# Reshaping a minibinder against a Fur family regulator

The surface this binder covers is a helix with a neighbouring pair of strands, where aromatic rings lie among positively charged side chains. It belongs to a Fur family transcriptional regulator from a Clostridiales bacterium.

The target: MASYDSIQKKALIDYMRRHDERPLTIDEIVTGLTAEAQTGNYIAPGKSTVYRLMTKLVEGGSVKRFVRGNSRQFLYQITDGDKCHLHFHLKCDVCGRLYHMDEEISRSIAEIIGQKNGFTIDRDETTFYGRCRACKKSDVNV

The starting minibinder, 91 residues long: GLFEDLRRSAEEALRRTLDGEFNDDEMSVWMWDQMKRIERRYGVDFPDDLKDDLYDVLFNLAADKGLSREQKRARLRAFMRRAEREYDRRQ

Predicted starting complex, target first:
């Protein structure tokens, strides 16, 4: 059984992945998690827990921390490196190259499957196989 | 010692926050950095639940509007004594 801390950490990471279009303050994150918990039937992490987990995520490189102008307010955003967990992977059967599916498209596909099939796809362990543009051009003449 | 350094850092984090020198973000970052420095100095890794509880105590005391500064300091020192006993028990 996952520990309470593991569940809250996952909720925080998933929230930040869903809301990665701009950096967020801790207050925004806590408020958003609390609102989603009320509709999502789970216990939201409190402010102290979010600060601790966020600091650990920044140390580990999963989250970038920014300082907001003259307000000294910090902003947080999932890093490009950790955003690999936001993408499905595309692998070319011909050249073997591995590509990241567009982030927005990946999110939309995962949401649709979740809504329509009641199934949560693990994006970082899911790969679509096919042919990349370069190999499609050279190979598709068949 | 290990817990004397940790207690001193936690008390400073709280004091600077209550004085307005730190906001919550600055307190969080500074305290984390102090814990990492202490861990390096003594060659230990503080348990996650100790770090959780320390952050919980610091943020709750910093936000509290009913306790005096002396009461907050006393609460923090009491926590640190309990945390040290529990840490020593696990060793």

Nothing here is measured at the bench: all structures and effects on binding are computed. Each round is compared with the working design, the best so far.

## The loop and helix 2

Q: Would N23->Q likely compromise the binder's hold on the target?

A: Yes, severely, by prediction. Binder N23, in the loop before helix 2, hydrogen-bonds to the backbone of target R72, whereas the variant cannot be placed reliably. Glutamine keeps the amide but adds a carbon, which may overshoot a partner as fixed as the backbone.

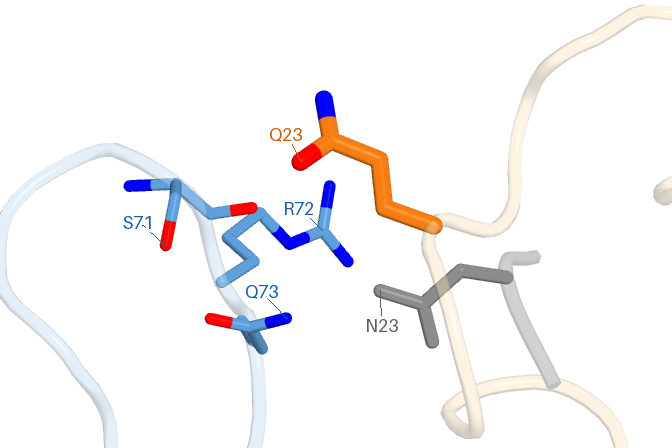
N23->Q beside target S71, R72 and Q73, with the old side chain gray, the new one orange and target residues blue. Only one of the repeated predictions is pictured each time, with dashes for its possible hydrogen bonds; the text follows the consensus of the predictions, so the two can differ.

Q: Is the S28->K variant likely to gain or lose affinity?

A: It is predicted to lose affinity. S28, in helix 2, rests against target Y51 and hydrogen-bonds to T55. With lysine, the binder's position becomes uncertain. A long, positive side chain probably fits poorly here, close to target R52.

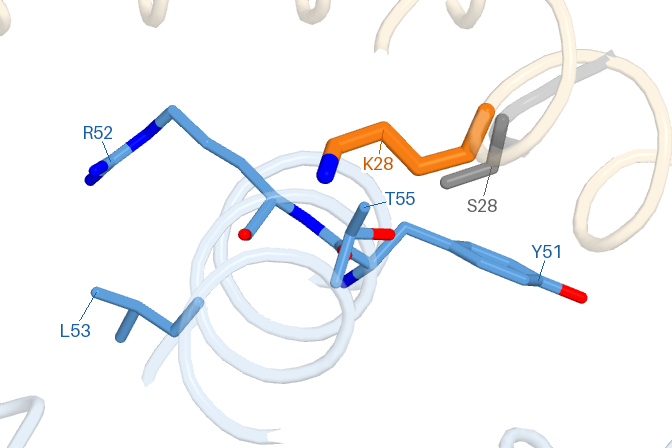
S28->K, laid onto the earlier pose, with target Y51, R52 and T55.

Q: Tighter or looser binding after D25->Y?

A: Much looser, in the model. Binder D25 nestles against target Y51 and F74, hydrogen-bonding to Y51, Y76 and the F74 backbone. No dependable complex emerges with tyrosine, whose ring presumably cannot stand in for a compact carboxylate accepting bonds from several directions.

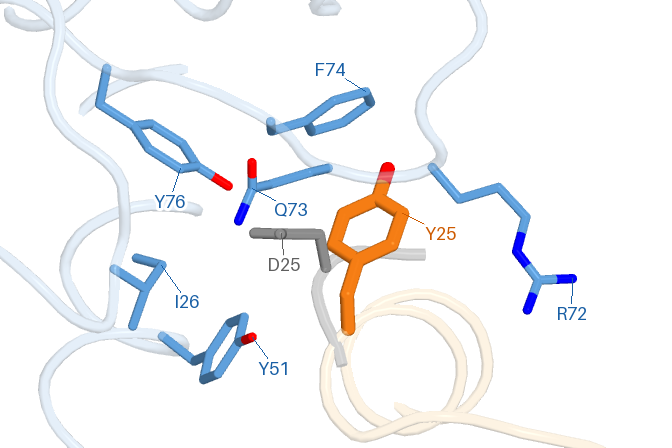
D25->Y among target Y51, F74 and Y76.

## Across both binder helices

Q: Would W32->D together with D52->W weaken the hold?

A: Yes, the prediction is a weaker hold. W32, in helix 2, spreads over target T55, K56 and E59 and hydrogen-bonds to E59. D52, in helix 3, forms a salt bridge with target R52. The variant's placement is unreliable, and the cause could be the lost ring, the lost charge pair or both.

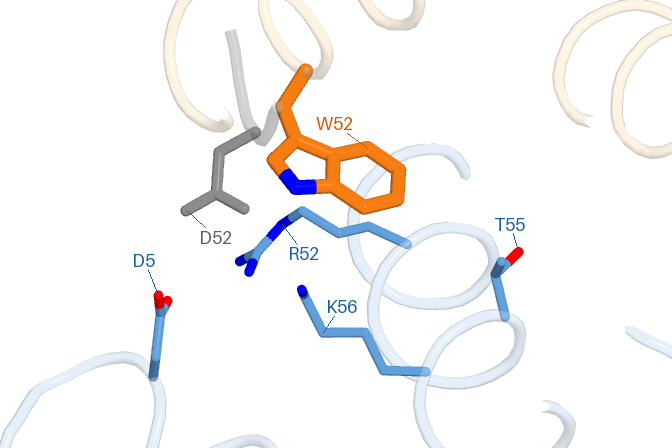
D52->W near target D5, R52, T55 and K56.

Q: Does affinity rise or fall with N23->F plus Y55->S?

A: Predicted affinity falls sharply. Phenylalanine cannot make N23's side-chain hydrogen bond, and serine removes the helix 3 ring that leans on target Y51 and R52. The model finds no trustworthy arrangement, and this round cannot separate the two effects.

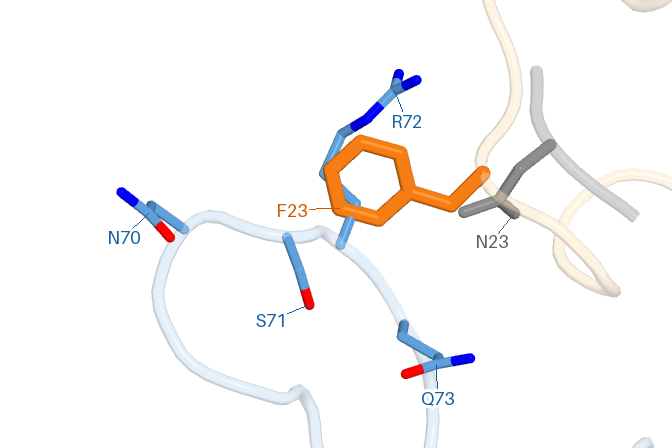
N23->F, laid onto the earlier pose, beside target S71, R72 and Q73.

## Along the target's strands

Q: Tighter or looser after N23->R?

A: Far looser, by prediction. Arginine can donate hydrogen bonds, yet no credible pose remains to replace N23's link to the R72 backbone. Like glutamine and phenylalanine, it is larger than asparagine, suggesting that this site needs a short polar group.

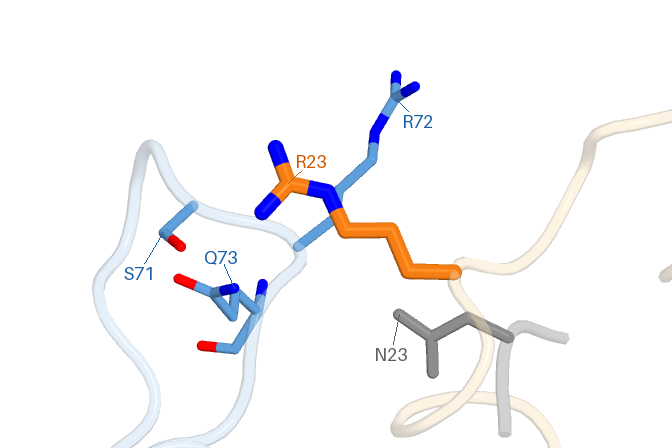
N23->R beside target S71, R72 and Q73.

Q: Would D25->V compromise the hold?

A: Yes, the computed loss is large, and the binder's location is left in doubt. Valine is compact but cannot accept D25's side-chain hydrogen bonds. Taken with tyrosine, it suggests that hydrophobic contact alone is not enough here.

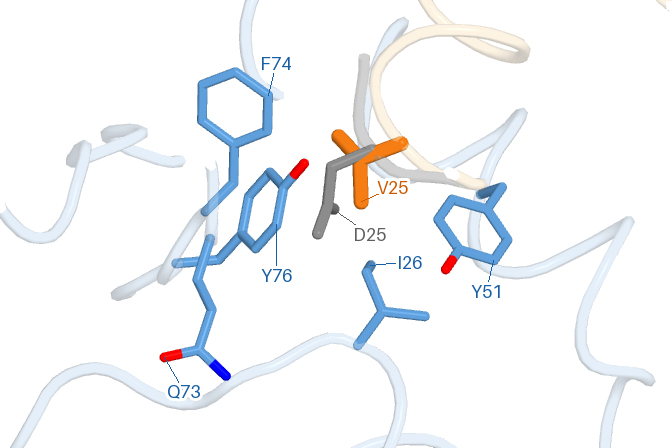
D25->V among target Y51, F74 and Y76.

## The charged patch around target R52

Q: Is the D48->N variant likely to gain or lose affinity?

A: It is predicted to gain. D48, in helix 3, forms a salt bridge with target K56 but also sits near the like-charged target D5. Neutral N48 lies against R52 instead, so relief of repulsion may outweigh the lost bridge.

The interface also shifts. Binder W32 and K51 now touch target R52, and binder D52 hydrogen-bonds to T49. Binder D24 leaves Y51, while the D25 bond to Y76 and the S28 bond to T55 disappear. N48 enters the working design.

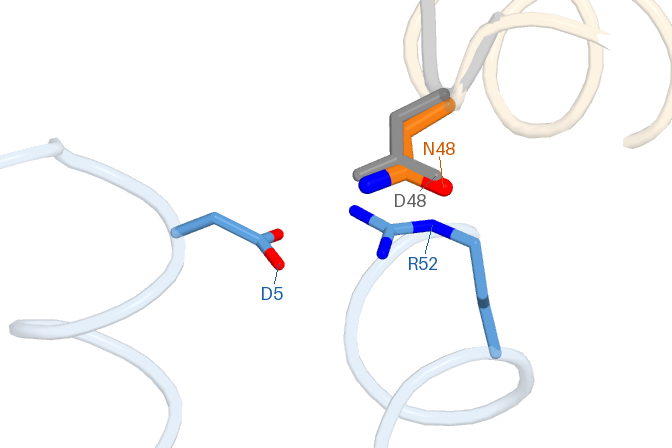
D48->N with target D5 and R52, the old binder laid onto the new pose.

## Contacts from the strands to the target helix

Q: Tighter or looser after E26->L?

A: Neither, really, in the model. E26, in helix 2, lies against target R72 and F74 and forms a salt bridge with R72. Leucine keeps both surface contacts without the bridge, while binder D52 loses some contact with R52. Covering this spot may matter more than charge. E26 stays.

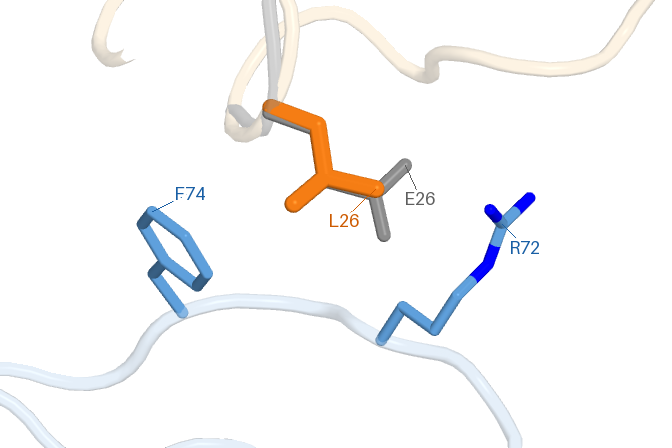
E26->L against target R72 and F74.

Q: Would N48->Y with D52->S loosen the hold?

A: Yes, a looser hold is expected. Y48 touches target D5 instead of R52. S52 still meets R52 but loses the salt bridge and the bond to T49. The contacts that D24, D25 and S28 gave up earlier return, while E26, K51 and Y55 each lose one. A weaker grip around R52 is a plausible cause, though neither replacement can be singled out.

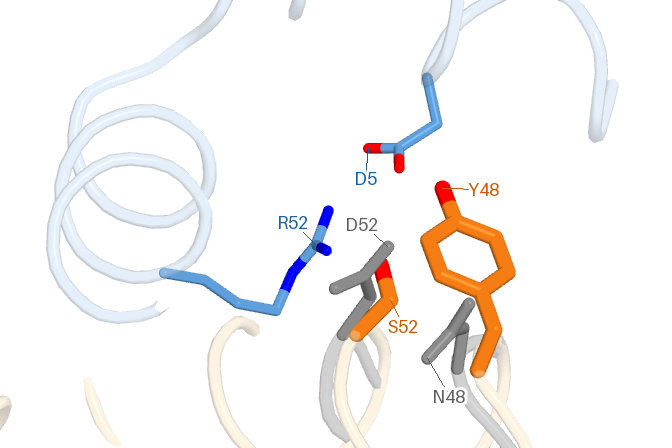
N48->Y and D52->S with target D5 and R52, the old binder laid onto the new pose.

Q: Does F59->Y gain or lose affinity?

A: It loses a great deal, by prediction. F59, in helix 3, sits against target K47, S48 and Y51. Tyrosine keeps the latter two but leaves K47. Elsewhere, binder N48 bonds to D5 and binder D52 loses some contact with R52. These modest shifts hardly explain the size of the drop; perhaps the added hydroxyl is costly to bury.

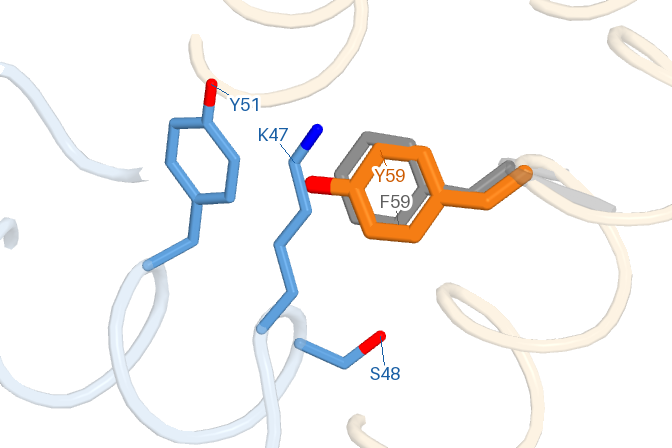
F59->Y against target K47, S48 and Y51.

Q: Tighter or looser after D24->E?

A: Predicted binding is about the same. At the start of helix 2, either acid forms a salt bridge with target K47, although glutamate lies less closely against it. The flexible lysine can probably accommodate both lengths. D24 stays.

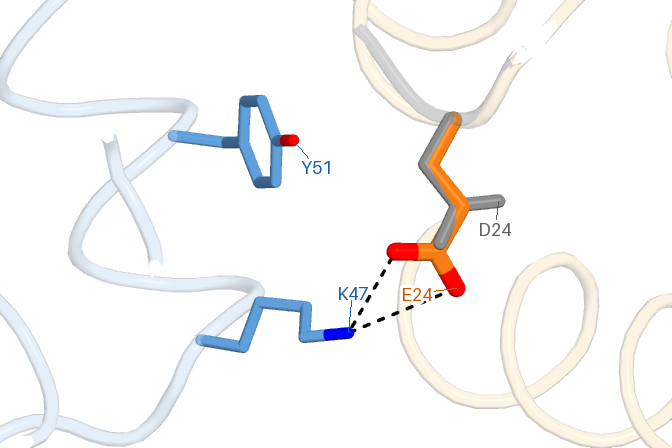
D24->E near target K47 and Y51.

Q: Would D52->I compromise the hold?

A: Yes, greatly, in the model. Binder D52 hydrogen-bonds to target T49 and pairs with R52. Isoleucine can do neither, and the complex becomes uncertain. This replacement comes alone, so it supports what the paired tryptophan and serine rounds only suggest: the carboxylate matters.

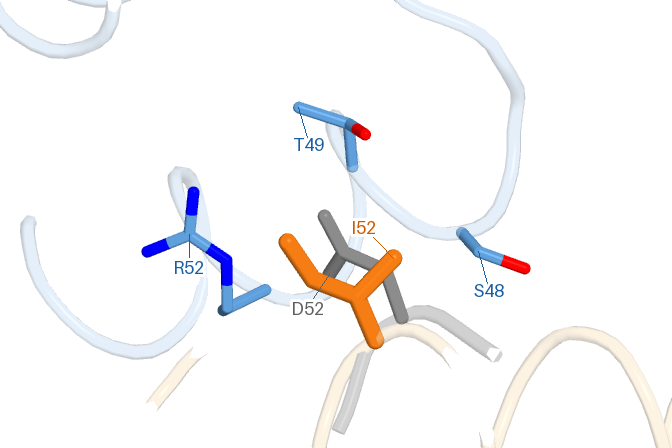
D52->I near target S48, T49 and R52.

## The middle of the interface

Q: Is a variant with S28->A and V29->L likely to gain or lose affinity?

A: A gain is predicted. A28 touches target Y51 just as serine does, and the serine's bond to T55 is already gone. Unlike lysine, alanine stays small, and it suits a helix. V29 by now touches only F74, whereas the longer leucine also reaches R65. Better filling may help, but the credit belongs to the pair, and both join the working design.

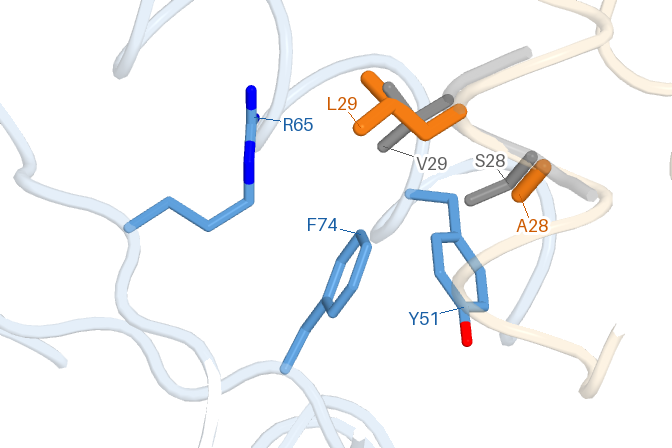
S28->A and V29->L with target Y51, R65 and F74.

Q: Tighter or looser after K51->I?

A: Tighter, by prediction. Both side chains, in helix 3, lie against target R52, so the contacts alone do not explain the gain. Isoleucine plausibly keeps a nonpolar surface against the arginine while removing a like charge. I51 is carried forward.

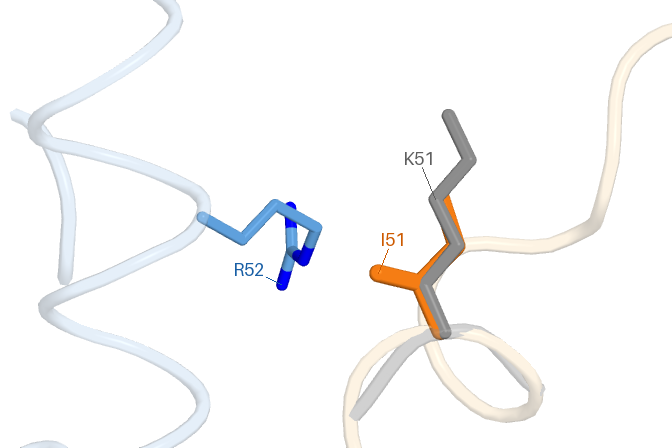
K51->I beside target R52.

Q: Would D25->E weaken the hold?

A: Yes, the modelled hold weakens. Glutamate still touches target Y51 and F74 and bonds to Y76, while binder Y55 gains contact with Y51 and R52. However, the hydrogen bonds to Y51 and the F74 backbone are lost. Considering tyrosine and valine too, this site seems to need both aspartate's carboxylate and its short reach.

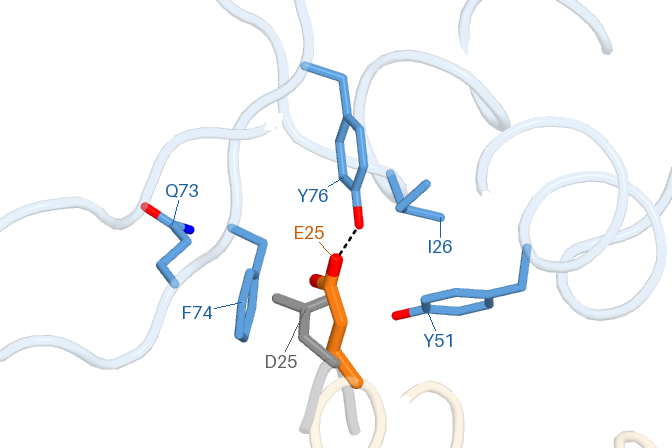
D25->E among target Y51, F74 and Y76.

## What this surface asks of a binder

The best design overall carries S28->A, V29->L, D48->N and K51->I. It is predicted to bind far better than the start, and its interface is modelled with confidence.

Its sequence: GLFEDLRRSAEEALRRTLDGEFNDDEMALWMWDQMKRIERRYGVDFPNDLIDDLYDVLFNLAADKGLSREQKRARLRAFMRRAEREYDRRQ

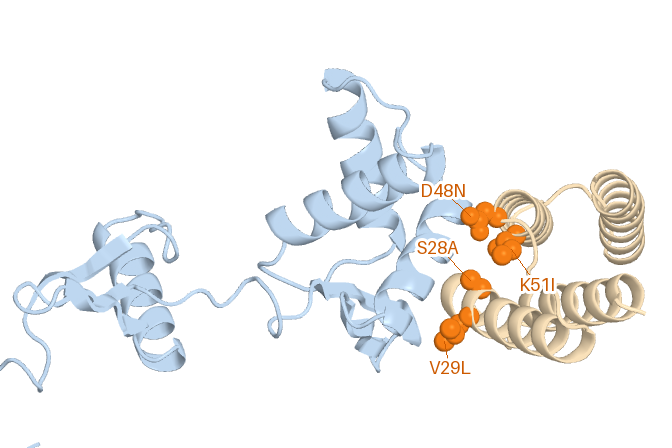
The whole final complex, with the target pale blue, the binder pale orange and side chains that differ from the start as orange spheres.

The predictions favor short polar anchors on the binder: N23 for the target's R72 backbone, D25 for Y51 and the F74 backbone, and D52 for T49 and R52. Around that arginine, they favor neutral N48 and nonpolar I51. Small A28 paired with L29 suits the target's aromatic rings, and F59 does better without a hydroxyl. W32 and Y55 contact the target helix, though neither is tested alone. Position 24 accepts either acid, and position 26 takes glutamate or leucine.

The predictions argue against enlarging the anchors or making them hydrophobic, crowding position 28 with a long charged side chain, and placing like charges beside target D5 or R52.